User: The target is a toxin protein from Hyphomicrobiales, and the binder is an 87-residue minibinder. I have both sequences.
Target: MDIRWSDEKNDLLKLKFGFGFERIIIALSDGKLLSDRHHVNEERYPHQRQLIIEIEAYAFVVPYVETEDGIFLKTFFPSRKATRDYLKGEAP
Starting binder: QKKERSFSFPFENFSRNSSLKEEVKIVKKELKKLMKTAPPSSKRKAKKALKRLEKFVKKANSEKSSFRLRLFIIAVFFMIEQLRKLQ

Backbone model:
Amino acid sequence: MDIRWSDEKNDLLKLKFGFGFERIIIALSDGKLLSDRHHVNEERYPHQRQLIIEIEAYAFVVPYVETEDGIFLKTFFPSRKATRDYLKGEAP
Amino acid sequence: QKKERSFSFPFENFSRNSSLKEEVKIVKKELKKLMKTAPPSSKRKAKKALKRLEKFVKKANSEKSSFRLRLFIIAVFFMIEQLRKLQ
Repeated sequence: MDIRWSDEKNDLLKLKFGFGFERIIIALSDGKLLSDRHHVNEERYPHQRQLIIEIEAYAFVVPYVETEDGIFLKTFFPSRKATRDYLKGEAP
Repeated sequence: QKKERSFSFPFENFSRNSSLKEEVKIVKKELKKLMKTAPPSSKRKAKKALKRLEKFVKKANSEKSSFRLRLFIIAVFFMIEQLRKLQ
């Protein structure tokens, strides 16, 4: 099983957030996967899924697609809604 | 042509059919090795990962839960690699 990402995207994320996909992988190793869900718009994005991952008491959404050999991580972003839903209250 | 980074299970291959059971055995061995030789903070991380692995293994009874276990195993190998670089 592989976990893949674009080096170009990872560099942009490091500039924006101070960390890249490596931090997401470390959070996974720490057991911080809160959810693995379909994209909310399944009709428009039927093949995209989202990991919801806790980093420092905040929820990050990590869109990904499945590949033959594993998964490809597209990006990540923090989410106030996911933080409320998965860390401060019940998920809807 | 885009450049990609990847991280995969490091101990596969001359058997493309390494089972999930075999992956679990290998990662357990690496975690136990780290627990014996690592500094205290890395030792604590390895101990927590081993406990969490056991919980994942107990729950791995469907395609979805097996996927989550494989994802966790790959992430733990990444963590071990990072910890060894700090030594």
Where does the binder sit, and what do we really know about it?

Reply: Its first strand (around residues 4 to 7) lines up with the target strand running from D2 to S6, and its third helix (roughly 64 to 79) lies over a greasy patch that includes the target's M1, I3, I25, L28 and I71. Its second helix reaches the target's D30. Everything here is computed: a model generated the complexes, and the effects on binding were predicted by scoring those interfaces. Nothing was measured, so whether any design binds is unknown. The starting binder is our first reference.

User: Does R5->G, made with K33->D and R68->A, strengthen or weaken the complex with the target?

Reply: Neither, by prediction; it comes out about level, and the reference stays. In the first strand, R5 pairs backbone to backbone with the target's W5 and forms salt bridges with its D7 and E22. G5 only comes near W5 and D7. On the third helix, A68 loses R68's packing on the target's L33, while residue 33 has no steady contact either way. The contacts don't explain why these losses cost nothing.

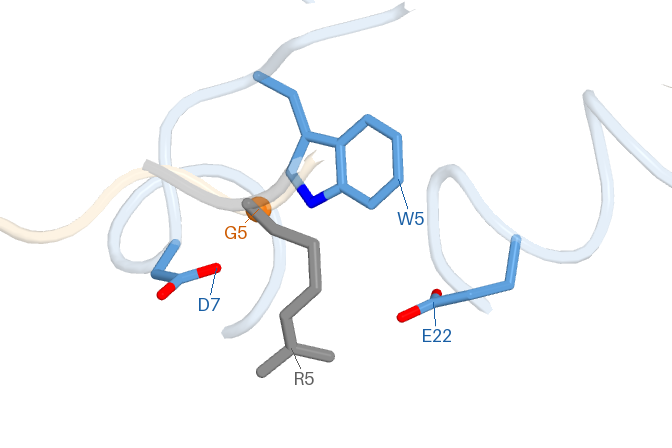
Close-up of R5->G near target W5, D7 and E22, with the old side chain gray, the new one orange and the target's residues blue. Dashes in these pictures mark polar contacts in a single prediction; the discussion ignores those that don't recur across predictions.

User: What would you expect E4->D, F7->M, L71->N and M79->R together to do to the strength of binding, if anything?

Reply: Weaken it greatly, by prediction, so the reference stays. The model can't place this variant with confidence, so there are no new contacts to trust. In the reference, E4 forms a salt bridge with the target's R4, and L71, on the third helix, is buried against its M1, I3, L28 and L51. Polar N71 probably suits that greasy pocket badly, though the four swaps can't be separated.

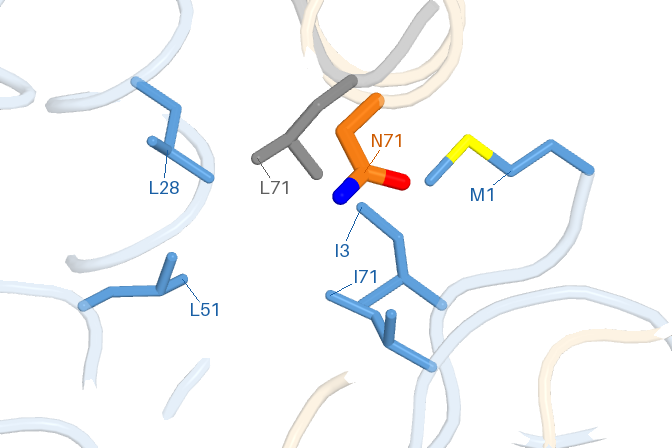
Close-up of L71->N, laid onto the earlier design's pose, with target M1, I3, L28, L51 and I71.

User: Label the variant with R5->G, S6->I, F7->I and K64->R as gain, loss or neutral with respect to binding.

Reply: A predicted gain, and a plain one; all four swaps carry forward into the reference. G5 keeps the backbone pairing with the target's W5 and adds a backbone H-bond to D7. I6 packs on D2 and R4, and I7 keeps its backbone pairing with I3 while now packing on W5 and I25. On the third helix, R64 gains a salt bridge with D36, although the target's R49 is also close. The extra greasy contact along the strand may help, but no single swap can take the credit.

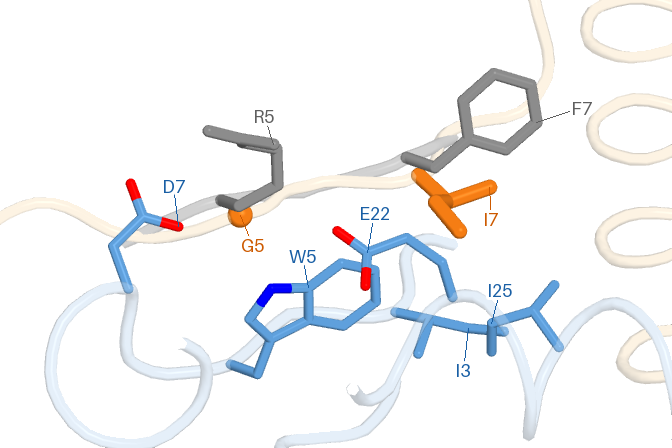
Close-up of R5->G and F7->I with target I3, W5, D7, E22 and I25.

User: Does the set F9->L, L34->F and R52->I strengthen or weaken the complex with the target?

Reply: It strengthens it, by prediction, and plainly; all three swaps join the reference. On the second helix, R52 had an H-bond to the backbone of the target's D30. I52 gives that up and packs on D30 and G31, while nearby K48 now forms a salt bridge with D30. That new charge pair may be part of the gain. L9 only skirts the target's M1, as F9 did, and residue 34 has no steady contact before or after.

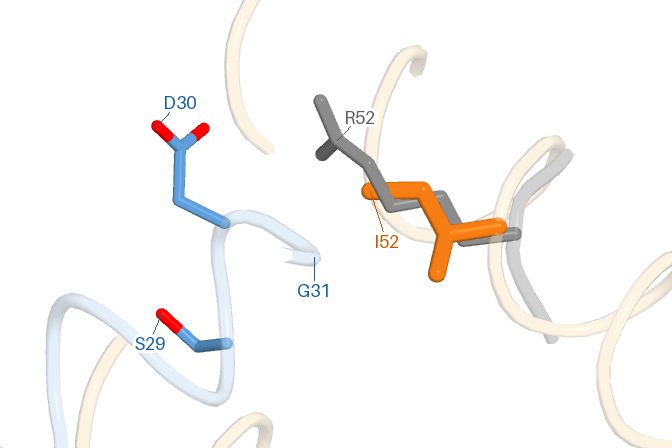
Close-up of R52->I with target S29, D30 and G31.

User: What would you expect F72->W, I74->F and Q82->D, all on the third helix, to do to the strength of binding?

Reply: Weaken it a great deal, by prediction; the reference stays. Locally the contacts grow: W72 adds H-bonds to the backbone of the target's L28 and S29, F74 reaches D2 as well as M1 and I3, and D82 packs on I26. Elsewhere, E4 loses its packing on W5, I6 on D2 and I52 on G31. The bulkier rings may push the rest of the interface out of place.

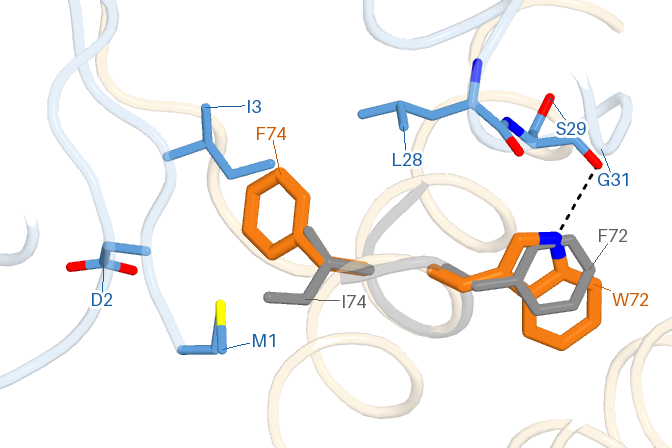
Close-up of I74->F and F72->W with target M1, D2, I3, L28, S29 and G31.

User: Gain, loss or neutral for K3->N, E4->G, I7->V and A75->V?

Reply: A predicted loss, plain in size, so the reference stays. N3 loses K3's backbone pairing with the target's D7, and G4 loses the salt bridge with R4. V7 keeps its backbone pairing with I3 but no longer packs on I25. V75 touches the same I25, L28 and S29 as before, yet neighboring L71 loses L28 and L51. The missing charge at residue 4 is a likely contributor, not a proven one.

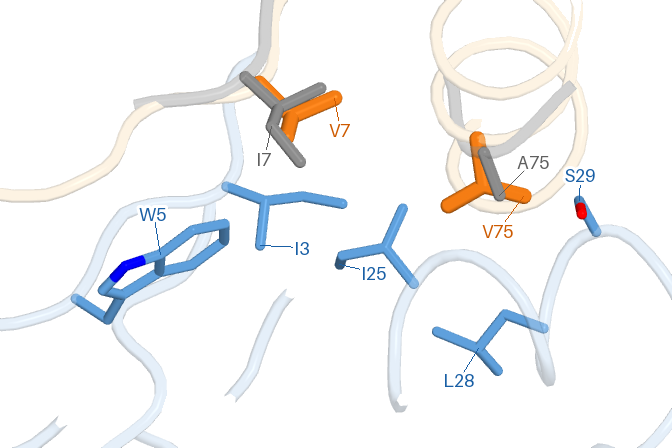
Close-up of I7->V and A75->V with target I3, W5, I25, L28 and S29.

User: Does combining E4->Q, K48->D, I74->H and A75->E strengthen or weaken the complex?

Reply: It weakens it, by a wide margin in the predictions, and the reference stays. The predicted pose is too uncertain to read. In the reference, E4 is paired with the target's R4 and K48 with its D30, while I74 and A75 sit on greasy ground. Q4 has no charge to offer R4, and D48 would set acid against acid, which probably hurts.

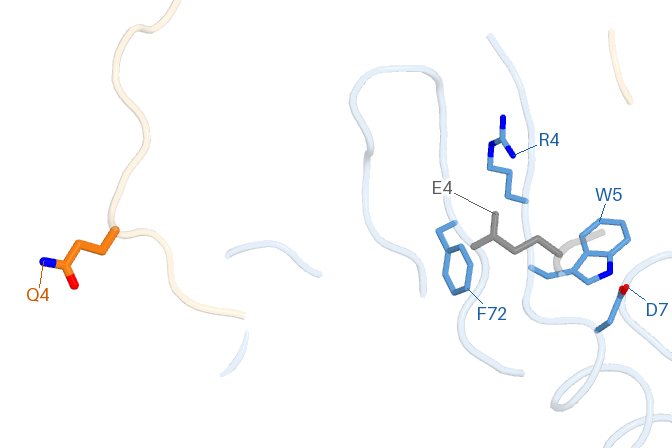
Close-up of E4->Q, laid onto the earlier design's pose, with target R4, W5, D7 and F72.

User: What about L71->V, I74->V, A75->M and F78->L? What would you expect them to do to binding?

Reply: Weaken it severely, by prediction; the reference stays. All four side chains remain greasy, yet the model finds no placement it trusts. In the reference, L71 fills a pocket lined by the target's M1, I3, L28 and L51, small A75 lies close to I25, L28 and S29, and F78 covers E22, I25 and I26. A likely reading is that size matters here as well as greasiness.

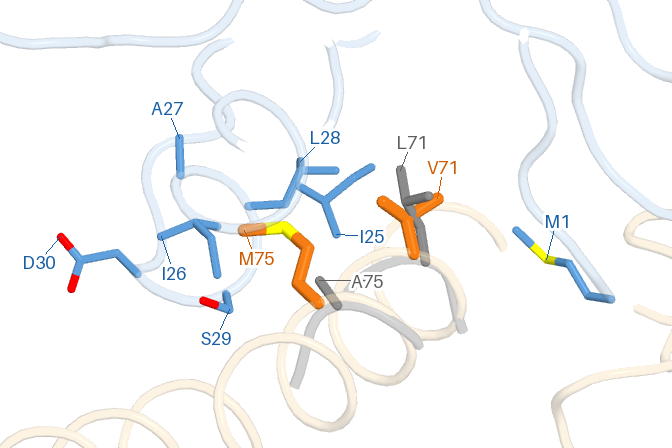
Close-up of L71->V and A75->M, laid onto the earlier design's pose, with target M1, I25, I26, A27, L28, S29 and D30.

User: Label K3->R, K48->L, R64->K and I74->A together: gain, loss or neutral?

Reply: A loss, plainly, in the predictions; the reference stays. R64 has salt bridges with the target's D36 and E66 and an H-bond to Y64, whereas K64 merely comes near D36. R3 and L48 have no steady contact, though K45 picks up a salt bridge with D30. A74 keeps I3 but loses M1. Fewer charge pairs may explain much of it.

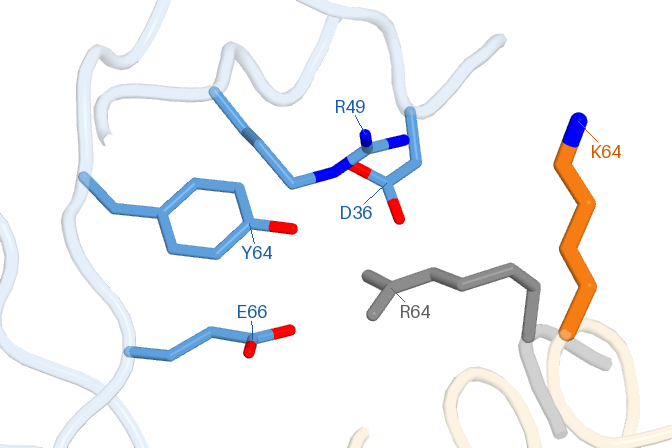
Close-up of R64->K with target D36, R49, Y64 and E66.

User: Does E4->P, alongside R16->K and M79->R, strengthen or weaken the complex?

Reply: It plainly weakens it, by prediction, and the reference stays. P4 loses the salt bridge with the target's R4, and the K3 backbone pairing with D7 and the K48 salt bridge with D30 disappear too. R79 packs on I26 and S29, slightly more than M79 did, and residue 16 has no steady contact either way. Losing the acid at residue 4 is the likeliest cost.

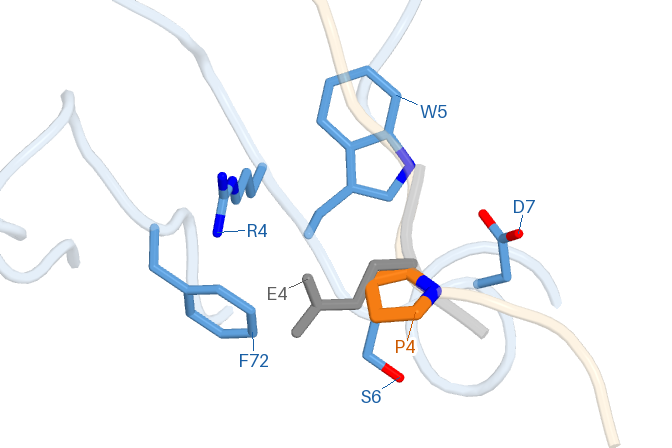
Close-up of E4->P with target R4, W5, S6, D7 and F72.

User: And S8->Y, R64->D, L71->F and I74->S: what would you expect for the strength of binding?

Reply: A large weakening, by prediction; the reference stays. F71 keeps all of L71's contacts and adds the target's I71, and S74 gains an H-bond to the backbone of M1. But D64 loses every contact R64 had, Y8 finds no steady partner, and A75 comes off I25. An acid at residue 64, facing the target's D36 and E66, is probably unfavorable.

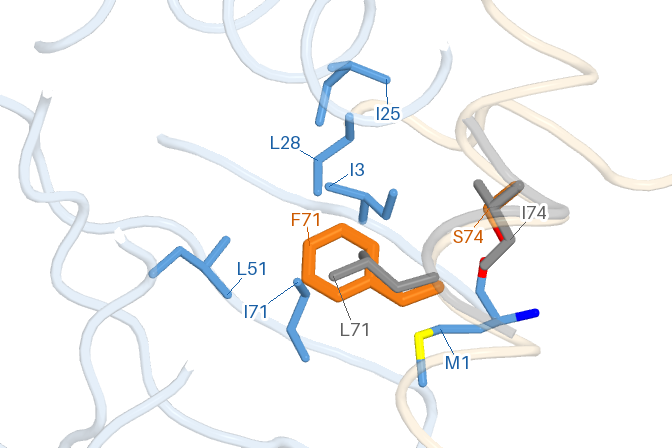
Close-up of L71->F and I74->S with target M1, I3, I25, L28, L51 and I71.

User: Gain, loss or neutral for I6->V, R68->Y and F72->Y?

Reply: Neutral, by prediction, so the reference stays. V6 packs on the target's D2 and R4 just as I6 does. Y68 swaps packing on L33 for an H-bond to D36, and Y72 adds an H-bond to the backbone of S29. Against that, I52 loses D30 and R64 loses its H-bond to Y64. The gains and losses may simply cancel.

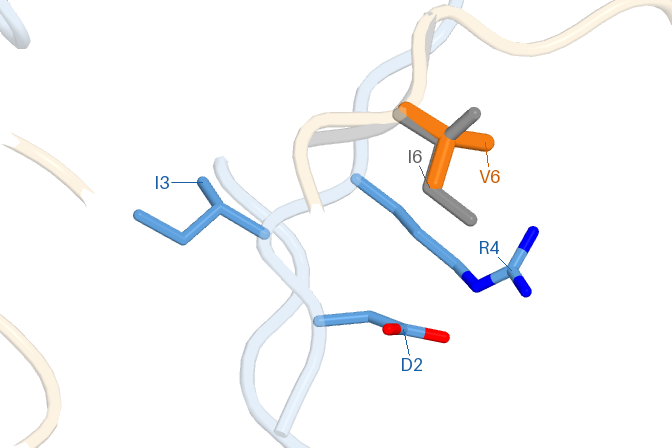
Close-up of I6->V with target D2, I3 and R4.

User: Does E4->H, with R70->I and F78->L, strengthen or weaken the complex?

Reply: It weakens it heavily, by prediction; the reference stays. H4 only grazes the target's D2, and the backbone bonds of K3 and G5 to W5 and D7 are gone. L78 holds on to I25 but loses E22 and I26, while I70 gains packing on M1. Without an acid to pair with R4, the strand may be less well anchored.

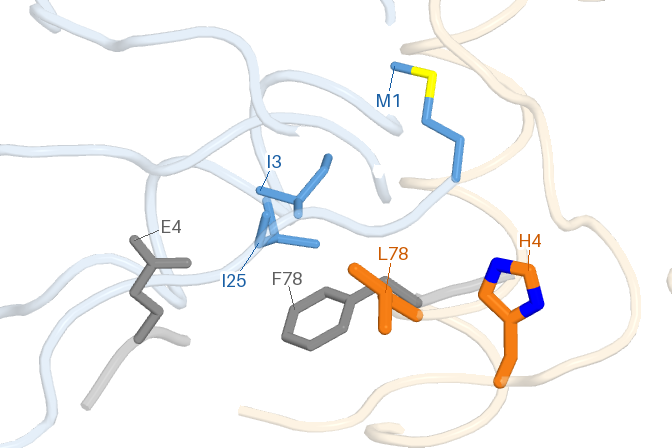
Close-up of E4->H and F78->L, the old binder laid onto the new pose, with target M1, I3 and I25.

User: What would you expect from K3->Q, G5->A, I6->W and F78->L?

Reply: Much weaker binding, by prediction, and the reference stays. W6 leaves the target's D2 and R4 for W5 and E22. The backbone bonds of residues 3, 5 and 7 are all lost, and L78 again keeps only I25. Tryptophan may be too large for residue 6, but A5 or another swap could equally be at fault.

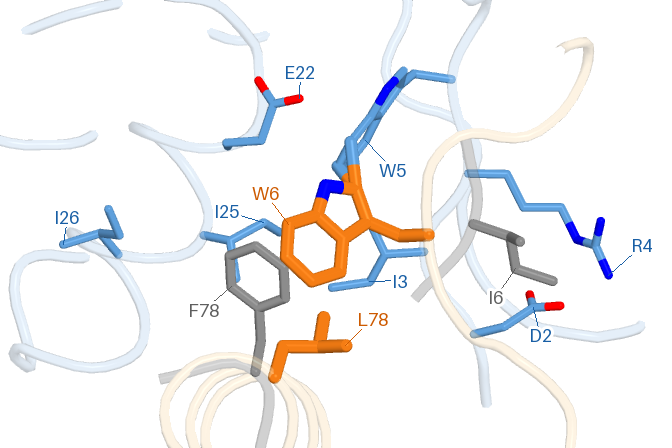
Close-up of I6->W and F78->L with target D2, I3, R4, W5, E22, I25 and I26.

User: Label E4->N, K48->A, R64->V and A75->K as gain, loss or neutral.

Reply: A predicted loss, and a large one; the reference stays. There is again no pose reliable enough to read. Three of these swaps remove charges that, in the reference, pair with the target's R4, D30, D36 and E66, and K75 would put a charge where alanine meets I25 and L28. Losing so many charge pairs at once probably matters.

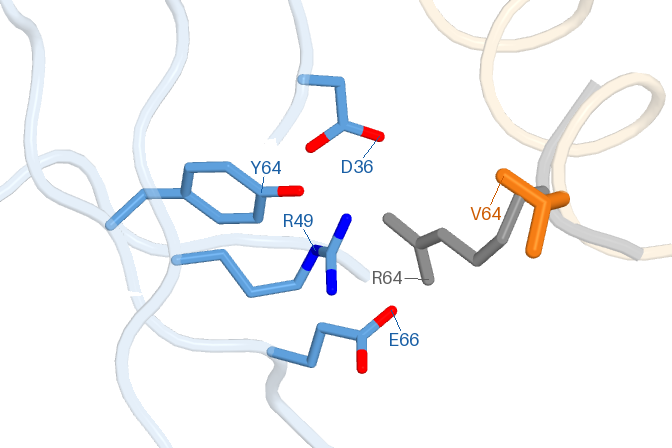
Close-up of R64->V, laid onto the earlier design's pose, with target D36, R49, Y64 and E66.

User: Does E4->K, together with I52->H and R64->E, strengthen or weaken the complex?

Reply: It weakens it, plainly, by prediction; the reference stays. K4 loses the salt bridge with the target's R4, and E64 loses all of R64's contacts. H52 does gain an H-bond to the backbone of D30. Both charge reversals probably set like against like: K4 against R4, and E64 against D36 and E66.

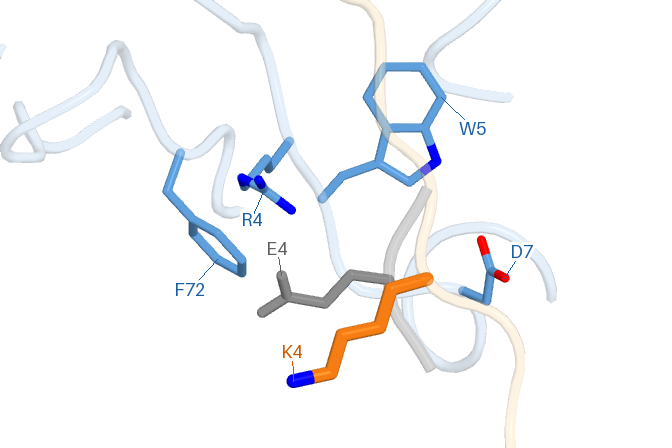
Close-up of E4->K with target R4, W5, D7 and F72.

User: What would you expect K3->L, K48->R and I74->V to do to the strength of binding, if anything?

Reply: Probably nothing; the prediction is about level, and the reference stays. L3 keeps the backbone pairing with the target's D7. R48 keeps the salt bridge with D30 and adds an H-bond to its backbone, and V74 still packs on M1 and I3. The key contacts survive, which fits the level result.

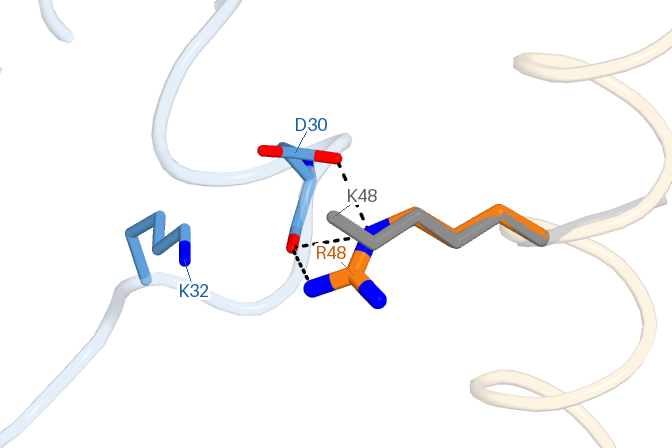
Close-up of K48->R with target D30 and K32.

User: Which design is predicted to be the best overall?

Reply: The variant that added F9->L, L34->F and R52->I to the earlier R5->G, S6->I, F7->I and K64->R. It is predicted to bind better than the starting binder, and its modelled interface is confident.
Final binder: QKKEGIISLPFENFSRNSSLKEEVKIVKKELKKFMKTAPPSSKRKAKKALKILEKFVKKANSERSSFRLRLFIIAVFFMIEQLRKLQ

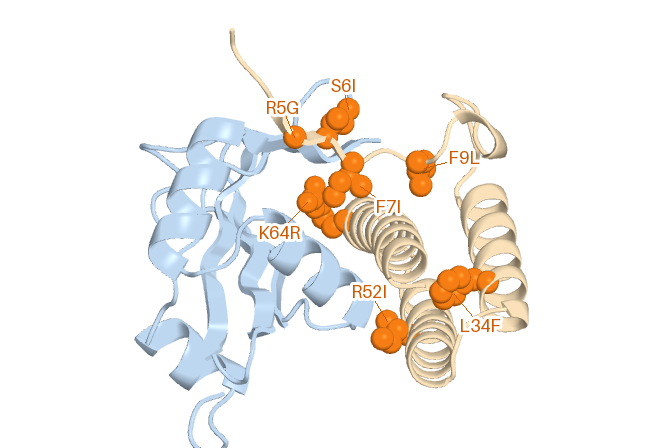
The whole final complex, target pale blue and binder pale orange, with the side chains that differ from the start as orange spheres.

User: So what does this target want from a binder?

Reply: The predictions favor a first strand that pairs with the target's own, with an acid at its start. Every replacement of E4, even by aspartate, falls in a losing variant, always with other swaps, so glutamate opposite the target's R4 looks worth keeping. Glycine at 5 and isoleucine at 6 and 7 suit the strand; valine at 6 is tolerated, while tryptophan there appears only in a loss. At residue 3, the backbone pairing with D7 seems to matter more than the side chain, since leucine keeps it at no predicted cost.

On the helices, favor a positive charge at 48 for D30, where arginine does as well as lysine, and arginine at 64 for D36 and E66. The greasy patch wants L71, small A75 and F78; every swap tried at these three sits in a losing set, though never alone. Valine is acceptable at 74, and tyrosine at 72. Residue 68 is forgiving.

Avoid acids at 48 and 64, polar or charged groups in the greasy patch, and extra bulk that may disturb contacts elsewhere. Because the swaps came in groups, treat these as leanings rather than rules.